Q: What is the target?

A: A DUF4247 domain-containing protein from Streptosporangiaceae, possibly just one domain of it. The site spans several strands and neighbouring loops.

Q: Here is the target: MRRLAVCAALLTLVACGPSHEDLVLRSLPELERVARTIGPDASGKRTIAGIEFLDVYRFRDRVYFVTGEAVEGVDPFGYVWSPERPPAHEINGGAASTFEHLRGEWYSWSDFY

And the starting nanobody: QVQLQESGGGLVQAGGSLRLSCAASGSILRIQRVGWYRQAPGKQRELVAHSPSPGYAYYADSVKGRFTISRDNAKNTVYLQMNSLKPEDTAVYYCNADIYSGSSGYEDYWGQGTQVTVSS

The two are predicted to dock like this:
Amino acid sequence: MRRLAVCAALLTLVACGPSHEDLVLRSLPELERVARTIGPDASGKRTIAGIEFLDVYRFRDRVYFVTGEAVEGVDPFGYVWSPERPPAHEINGGAASTFEHLRGEWYSWSDFY
Amino acid sequence: QVQLQESGGGLVQAGGSLRLSCAASGSILRIQRVGWYRQAPGKQRELVAHSPSPGYAYYADSVKGRFTISRDNAKNTVYLQMNSLKPEDTAVYYCNADIYSGSSGYEDYWGQGTQVTVSS
């Protein structure tokens, strides 16, 4: 749902442009360059390659690019760069994390609380 | 080795405020994801707030705008500022943190809990 493009009024579907995921996939080299700079204490909102992320941060051996929250505001989702190993579904604290492979070392991700 | 201890709970009237603290002790190199959870009698534990990084936090809808999670890395302490408290906020509050320690690597820790009671 978060990948839905917003259409312009002229020629609606043609003017929508690529989905959010399509933009992310096109920008992976630039996102990876930024991900390599994210240390354990770095965080915060970032715009990269024209894409807005609510937060970009490192957790363990992975870098998270947060694009949104589910309806209740506590189930974040987005994209993860995982260079060391494929992430597995995991429980950490009260969160259940799920990951789906996109390309190379990149995954889509969502948390449920 | 690593331990979390909550403090700052107590009895407060509706509309009041409390600040909970969660102090981490032991061989701590880095605190990463932190969170506050609560459990009322006869109910399941629920998320109140979590902060995967120092610059961002997520809140349950029931507390959004009233509660604020924060941290002080120099003191290895996590906070929950609770404003405009309601009787429905009555619960035992637990802190949770993912901590990188010299002895255990990354581990997920829970505190023992602190009681918050909000009277009408």
């Amino acid at each position: 749902m978060r990948r839905l493009a917003v259409c312009a009024a002229l020629l609606t579907l043609v003017a929508c442009g690529p989905s959010h995921e399509d933009l992310v996939l096109r920008s992976l080299p630039e996102l990876e360059r930024v991900a390599r700079t994210i240390g354990p204490d770095a965080s915060g909102k970032r715009t990269i390659a024209g894409i807005e992320f609510l937060d970009v941060y490192r957790f363990r051996d992975r870098v998270y690019f947060v694009t949104g929250e589910a309806v209740e505001g506590v189930d974040p989702f987005g994209y993860v760069w995982s260079p060391e190993r494929p992430p597995a579904h995991e429980i950490n604290g009260g969160a259940a994390s799920t990951f789906e492979h996109l390309r190379g070392e990149w995954y889509s991700w969502s948390d449920f609380y | 080795q690593v331990q979390l201890q909550e403090s700052g709970g107590g009895l407060v009237q509706a509309g009041g405020s409390l600040r909970l603290s969660c102090a981490a002790s032991g061989s701590i190199l880095r605190i990463q994801r932190v969170g506050w959870y609560r459990q009322a009698p006869g109910k399941q534990r629920e998320l109140v707030a979590h902060s995967p990084s120092p610059g961002y936090a997520y809140y349950a809808d029931s507390v959004k705008g009233r509660f604020t999670i924060s941290r002080d890395n120099a003191k290895n302490t996590v906070y929950l500022q609770m404003n405009s408290l309601k009787p429905e906020d009555t619960a035992v509050y637990y802190c949770n943190a993912d901590i990188y320690s010299g002895s255990s690597g990354y581990e997920d820790y829970w505190g023992q809990g602190t009681q918050v009671t909000v009277s009408s």

How should I read your answers?

A: Every structure and binding outcome here is computed, not measured. Numbering runs sequentially along each chain, not by an antibody scheme. All edits are in the binder.

Q: Does Pro52Tyr with Asp98Glu improve binding, or is it a liability?

A: It's a large predicted liability, with no reliable pose. In CDR2, Pro52 rests against target Tyr57. In CDR3, Asp98 forms a salt bridge with target Arg60, which the longer glutamate may misalign.

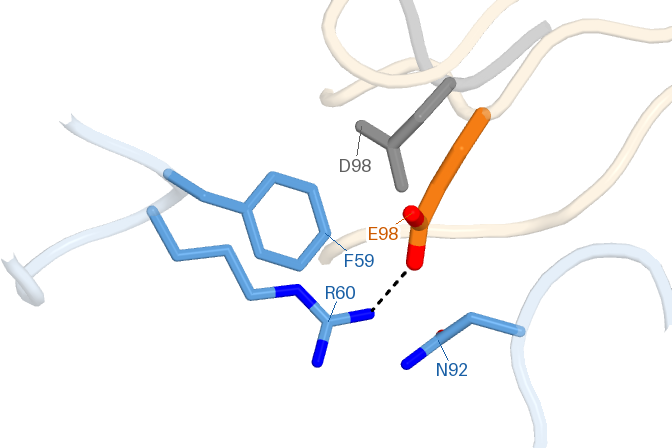
Asp98Glu beside target Phe59, Arg60 and Asn92, with the old side chain gray, the new orange and the target blue. These views use one predicted model apiece and draw its polar contacts as dashes; the text goes by what most predictions agree on, which may be fewer bonds.

Q: Does the Gln32Glu, Tyr58Ser, Asn96His mutant retain less affinity than the starting design?

A: Yes, far less is predicted, and its placement is uncertain. Gln32, in CDR1, hydrogen-bonds to the backbone of target Arg60, and glutamate lacks its amide donor. Serine removes a CDR2 ring lying against target Glu69 and Pro76. Asn96 only grazes target Gly93.

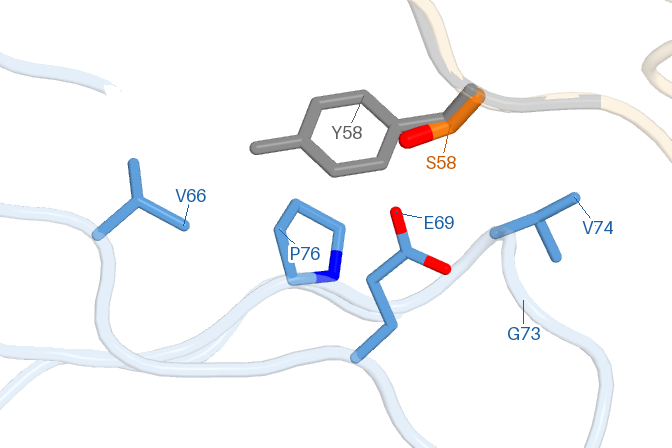
Tyr58Ser, overlaid on the earlier pose, near target Glu69, Val74 and Pro76.

Q: Would swapping to Pro52Tyr, Gly55Arg and Tyr56Met improve our hit?

A: Yes, a predicted improvement, and this becomes the current lead. The pose shifts, and position 52 moves from target Tyr57 to Pro76. Gly55's backbone bond to target Ser43 gives way to an arginine against target Gly44 and Asp55, a plausible charge match. Met56 keeps contact with target Leu54 and Asp55. No edit earns sole credit, but Tyr52 can evidently be accommodated.

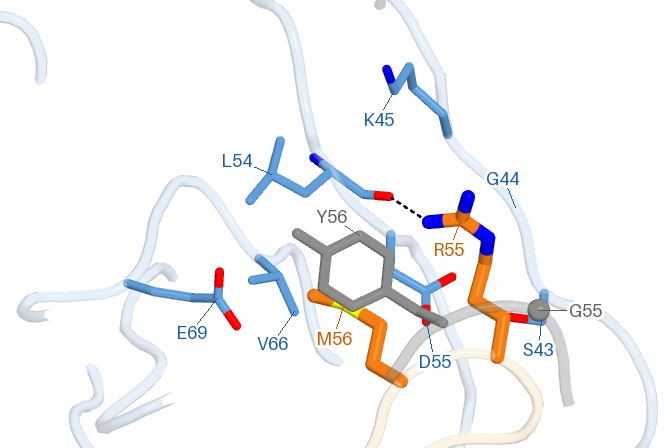
Tyr56Met and Gly55Arg near target Gly44, Leu54 and Asp55.

Q: Tell me whether Arg30Ser with Glu107Tyr gains or loses affinity.

A: It gains predicted affinity, and both edits carry forward. Ser30, in CDR1, still touches target Pro40, so a long charged chain seems unnecessary there. Glu107, in CDR3, has no lasting contact, and tyrosine only brushes target Arg60. The contacts don't explain the gain.

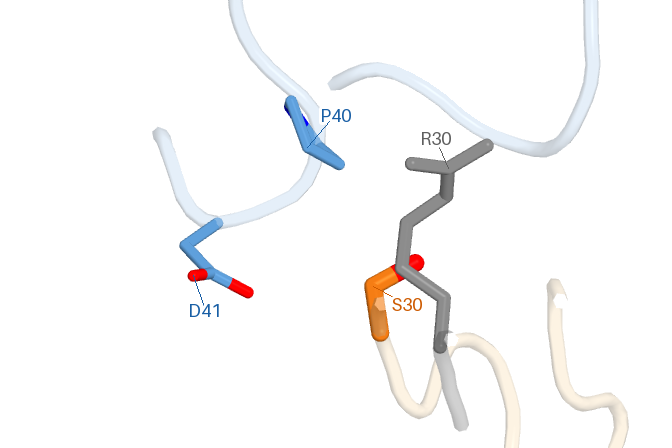
Arg30Ser beside target Pro40 and Asp41.

Q: Should I prioritize Gln32Phe, Arg33Ala and Met56Lys?

A: No, predicted binding falls sharply, with no dependable pose. Gln32 and Arg33 both lean on target Phe59, and Arg33 hydrogen-bonds to target Tyr57 and Asn92. Neither replacement can form side-chain hydrogen bonds. Lysine also puts charge where Met56 meets target Asp55.

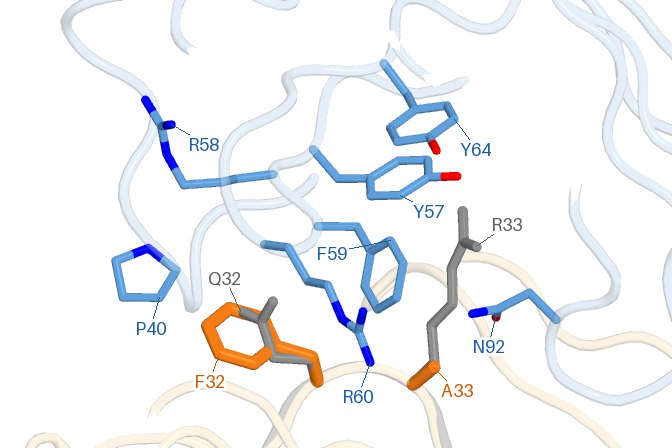
Gln32Phe and Arg33Ala, overlaid on the earlier pose, near target Tyr57, Phe59, Arg60 and Asn92.

Q: Verdict on Arg33Ala with Tyr58Asn?

A: Strongly detrimental in the prediction, which finds no settled pose. Alanine removes Arg33's hydrogen-bonding group, while asparagine offers less nonpolar surface where Tyr58 now meets target Val74 and Tyr113.

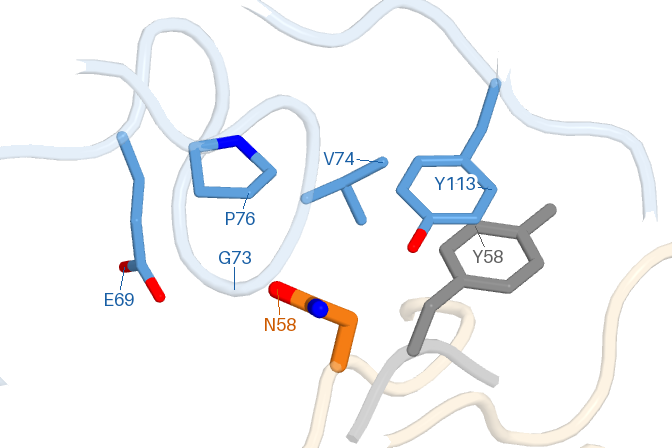
Tyr58Asn near target Val74, Pro76 and Tyr113.

Q: Do Arg33Lys, Met56Tyr and Tyr58Ser improve binding, or are they a liability?

A: A large predicted liability, without a credible pose. Lysine keeps the charge but may not bridge target Tyr57 and Asn92 as arginine does. Position 56 grows bulkier beside target Asp55, and position 58 loses its ring.

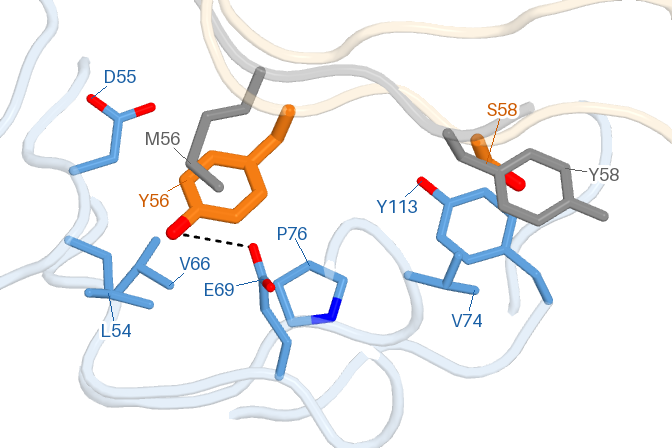
Met56Tyr and Tyr58Ser near target Asp55, Val74 and Tyr113.

Q: Does the Gln32Tyr, Tyr58Phe, Tyr106Asn mutant retain less affinity than the current lead?

A: Yes, much less is expected, and the pose is unresolved. Gln32 and CDR3's Tyr106 both hydrogen-bond to the backbone of target Arg60, and changing their reach may break that grip. Phe58 drops only a hydroxyl, but isn't tested alone.

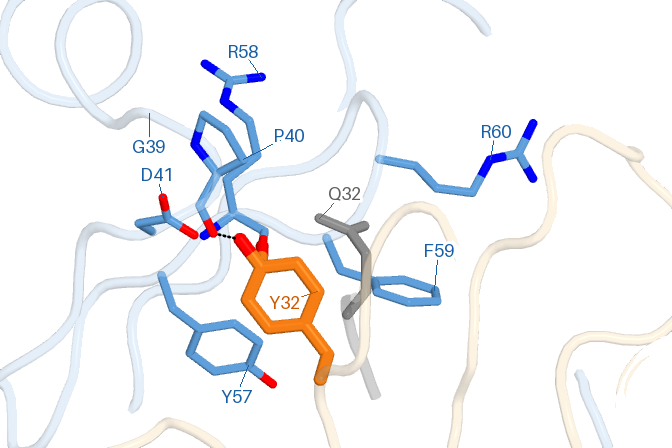
Gln32Tyr near target Pro40, Phe59 and Arg60.

Q: Would swapping the current lead for Met56Arg with Tyr58Ile improve our hit?

A: No, it's predicted to be a lateral change, so the lead stays. Arg56 keeps touching target Asp55 and adds a salt bridge to target Glu69. Ile58 covers target Val74 and Tyr113 as tyrosine does, so a ring seems dispensable here. Binder Arg55 loses its bond to target Leu54's backbone, perhaps offsetting the bridge.

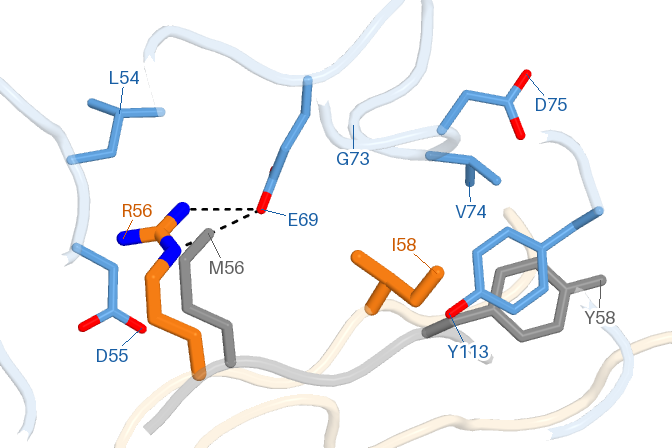
Tyr58Ile and Met56Arg near target Asp55, Glu69, Val74 and Tyr113.

Q: Tell me whether Ser30Gly with Arg33Lys gains or loses affinity.

A: It loses a great deal of predicted affinity, and no clear pose emerges. Glycine removes the side chain beside target Pro40 and may loosen CDR1. Lysine again replaces arginine's flat, branched donor group, hinting that charge alone is insufficient.

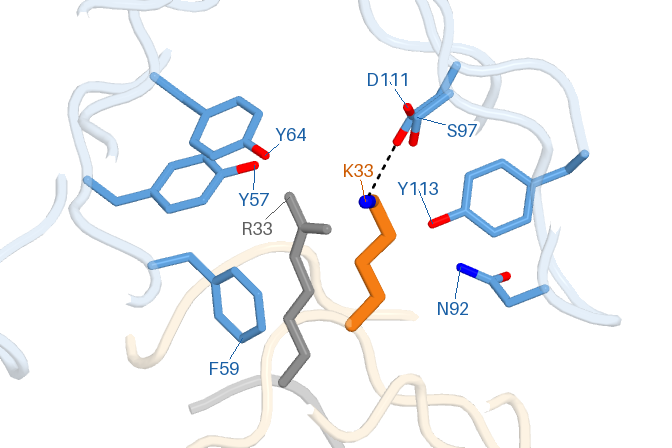
Arg33Lys near target Tyr57, Phe59 and Asn92.

Q: Should I prioritize Ser53Asn, Asp98Trp and Tyr106Glu?

A: No, modelled binding drops steeply, with no trustworthy placement. Ser53, in CDR2, hydrogen-bonds to target Asp55, where asparagine may be too large. Tryptophan removes Asp98's salt bridge to target Arg60, and glutamate removes the ring lying along that same arginine.

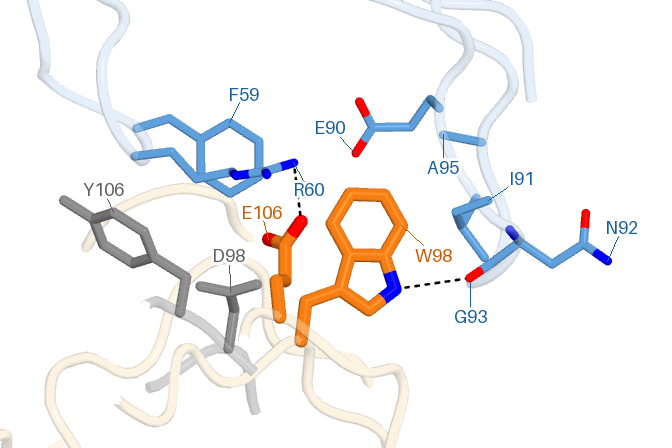
Asp98Trp and Tyr106Glu near target Phe59, Arg60 and Asn92.

Q: Verdict on Ser30Ala with Tyr107Phe?

A: Beneficial in the prediction, and both join the current lead. Ala30 keeps contact with target Pro40 and adds Asp41, while binder Tyr100 also reaches that proline. A methyl group plausibly suits its nonpolar ring. Phe107 gives up a faint contact with target Arg60, so its contribution is unclear.

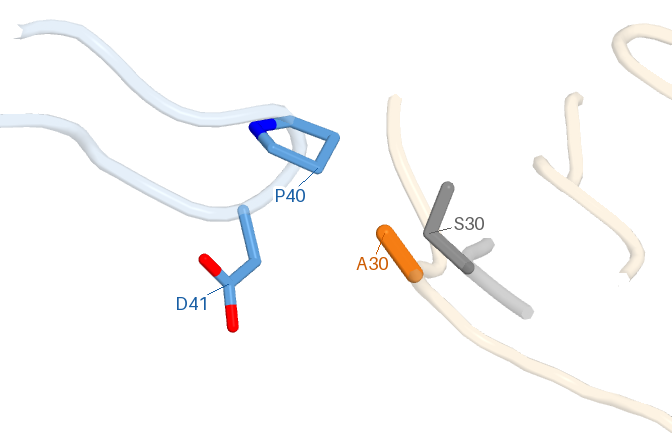
Ser30Ala beside target Pro40 and Asp41.

Q: Does Tyr58Asn with Tyr106Trp improve binding, or is it a liability?

A: It's a major predicted liability, leaving the pose undetermined. Asparagine offers less cover for target Val74 and Tyr113. Tryptophan stays aromatic but lacks Tyr106's hydroxyl, the likely partner for target Arg60's backbone.

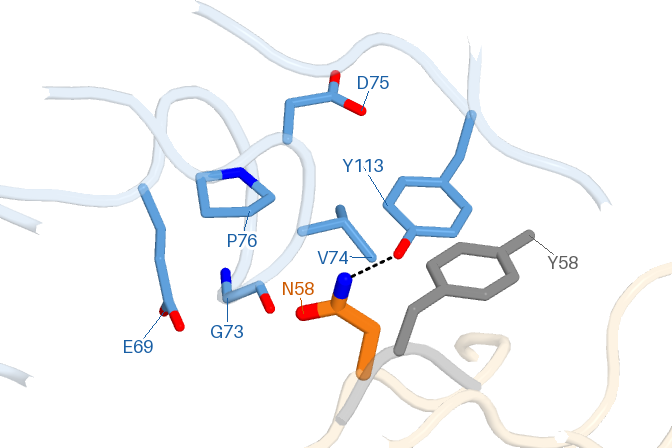
Tyr58Asn near target Val74, Asp75 and Tyr113.

Q: Does the Ile28Val, Met56Tyr mutant retain less affinity than the current lead?

A: Yes, far less is predicted. Position 28, in CDR1, makes no lasting contact either way. Tyr56 leaves target Leu54, keeps Asp55, reaches Val66 and Gly73, and hydrogen-bonds to Glu69. These richer contacts don't explain the loss.

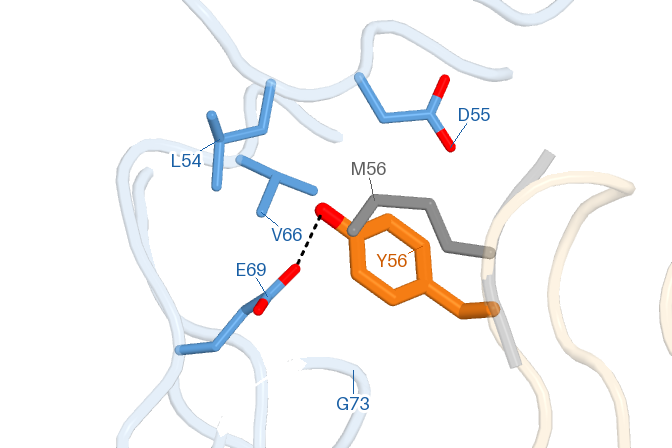
Met56Tyr among target Leu54, Asp55, Val66, Glu69 and Gly73.

Q: Would swapping the current lead for Tyr52Arg with Arg55Lys improve our hit?

A: No, a predicted setback. Arg52 stays against target Pro76 and trades tyrosine's hydrogen bond to target Glu69 for a salt bridge to Asp111 and a bond to Tyr113. Lys55 keeps target Ser43 and Asp55 but loses Gly44. The new polar contacts may not repay the cost of burying charge.

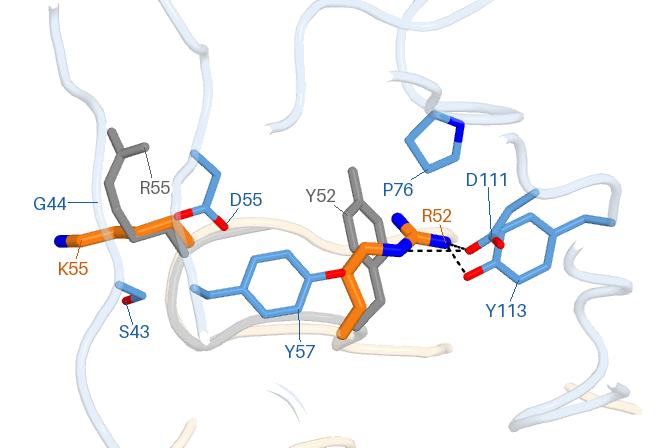
Tyr52Arg and Arg55Lys near target Ser43, Asp55, Pro76 and Asp111.

Q: Tell me whether Arg33Leu with Arg55Lys gains or loses affinity.

A: It loses heavily in the prediction, with no convincing pose. Leucine cannot make Arg33's bonds to target Tyr57 and Asn92. Lys55, beside target Asp55, still allows a pose in the previous mutant, so suspicion falls mainly on position 33.

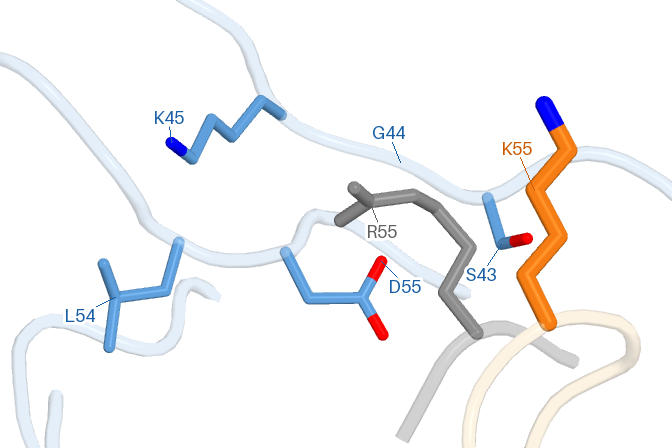
Arg55Lys near target Ser43, Gly44 and Asp55.

Q: Should I prioritize His50Tyr with Asp108Trp?

A: No, predicted binding falls a long way. In CDR2, Tyr50 gives up histidine's hydrogen bond to target Tyr113 and bonds to target Asn92 instead. In CDR3, Asp108 skims target Arg60, whereas tryptophan leans on Asn92. Binder Arg33 loses its bond to that asparagine, suggesting the larger rings displace it.

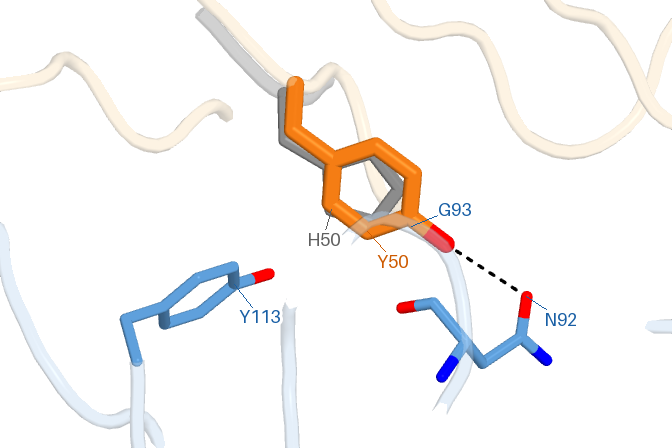
His50Tyr near target Asn92, Gly93 and Tyr113.

Q: Verdict on Arg33Gln with Tyr58Asn?

A: Detrimental in the prediction, though a pose survives. Gln33 keeps target Phe59 and the bond to Asn92, but loses Tyr57. Asn58 still touches target Val74 and Tyr113 and bonds to Asp75's backbone. So Asn58 needn't abolish the pose, and glutamine may partly stand in for arginine.

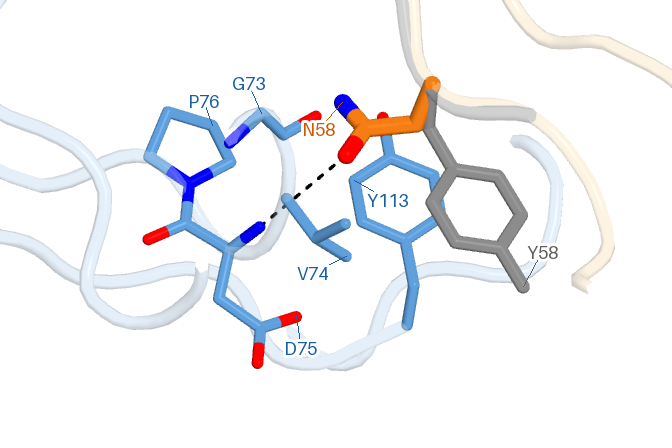
Tyr58Asn near target Val74, Asp75 and Tyr113.

Q: Does His50Lys with Tyr58Met improve binding, or is it a liability?

A: It's a large predicted liability. Lys50 touches target Tyr113 but loses histidine's hydrogen bond to it and the contact with target Gly93. Met58 keeps target Val74 but leaves Tyr113 for Glu69 and Pro76. Binder Ala30 also loses target Pro40 and Asp41, suggesting a wider disturbance.

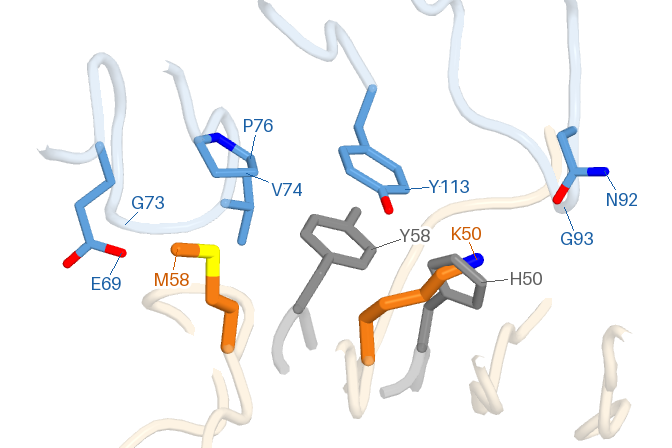
Tyr58Met and His50Lys near target Val74, Pro76, Gly93 and Tyr113.

Q: Which design comes out best?

A: The one carrying Arg30Ala, Pro52Tyr, Gly55Arg, Tyr56Met and Glu107Phe. Its predicted binding is far better than the start's, and its interface is confidently modelled.

Its sequence is: QVQLQESGGGLVQAGGSLRLSCAASGSILAIQRVGWYRQAPGKQRELVAHSYSPRMAYYADSVKGRFTISRDNAKNTVYLQMNSLKPEDTAVYYCNADIYSGSSGYFDYWGQGTQVTVSS

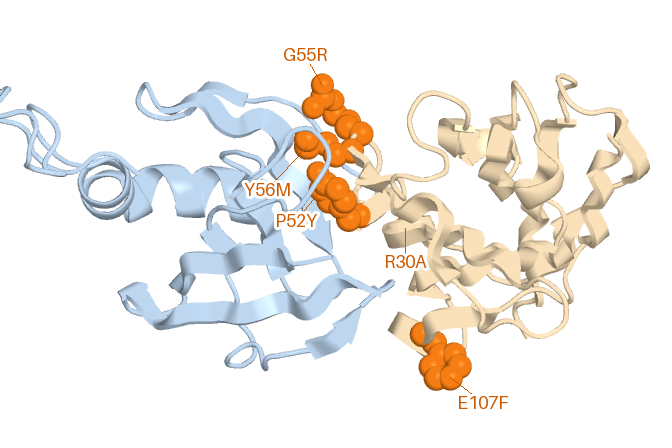
The final complex, target pale blue and binder pale orange, with side chains that differ from the start as orange spheres.

Q: What does this target want from a binder?

A: The predictions favor keeping a polar network around target Phe59 and Arg60: glutamine at binder position 32 for backbone hydrogen bonds, arginine at 33 to reach target Tyr57 and Asn92, aspartate at 98 for the salt bridge, and tyrosine at 106. A small residue at 30, alanine in the best design, suits target Pro40.

In CDR2, they favor His50 bonding to target Tyr113, Tyr52 against target Pro76, and Ser53, Arg55 and Met56 around target Asp55. Position 58 appears to need nonpolar bulk against target Val74 and Tyr113, from tyrosine or perhaps isoleucine.

They disfavor replacing Arg33, even with lysine, disturbing the partners of target Arg60, replacing His50, or shrinking position 58 to a small polar residue. Every mutant combines edits, so these preferences are inferences, and extra contacts alone don't reliably raise predicted affinity.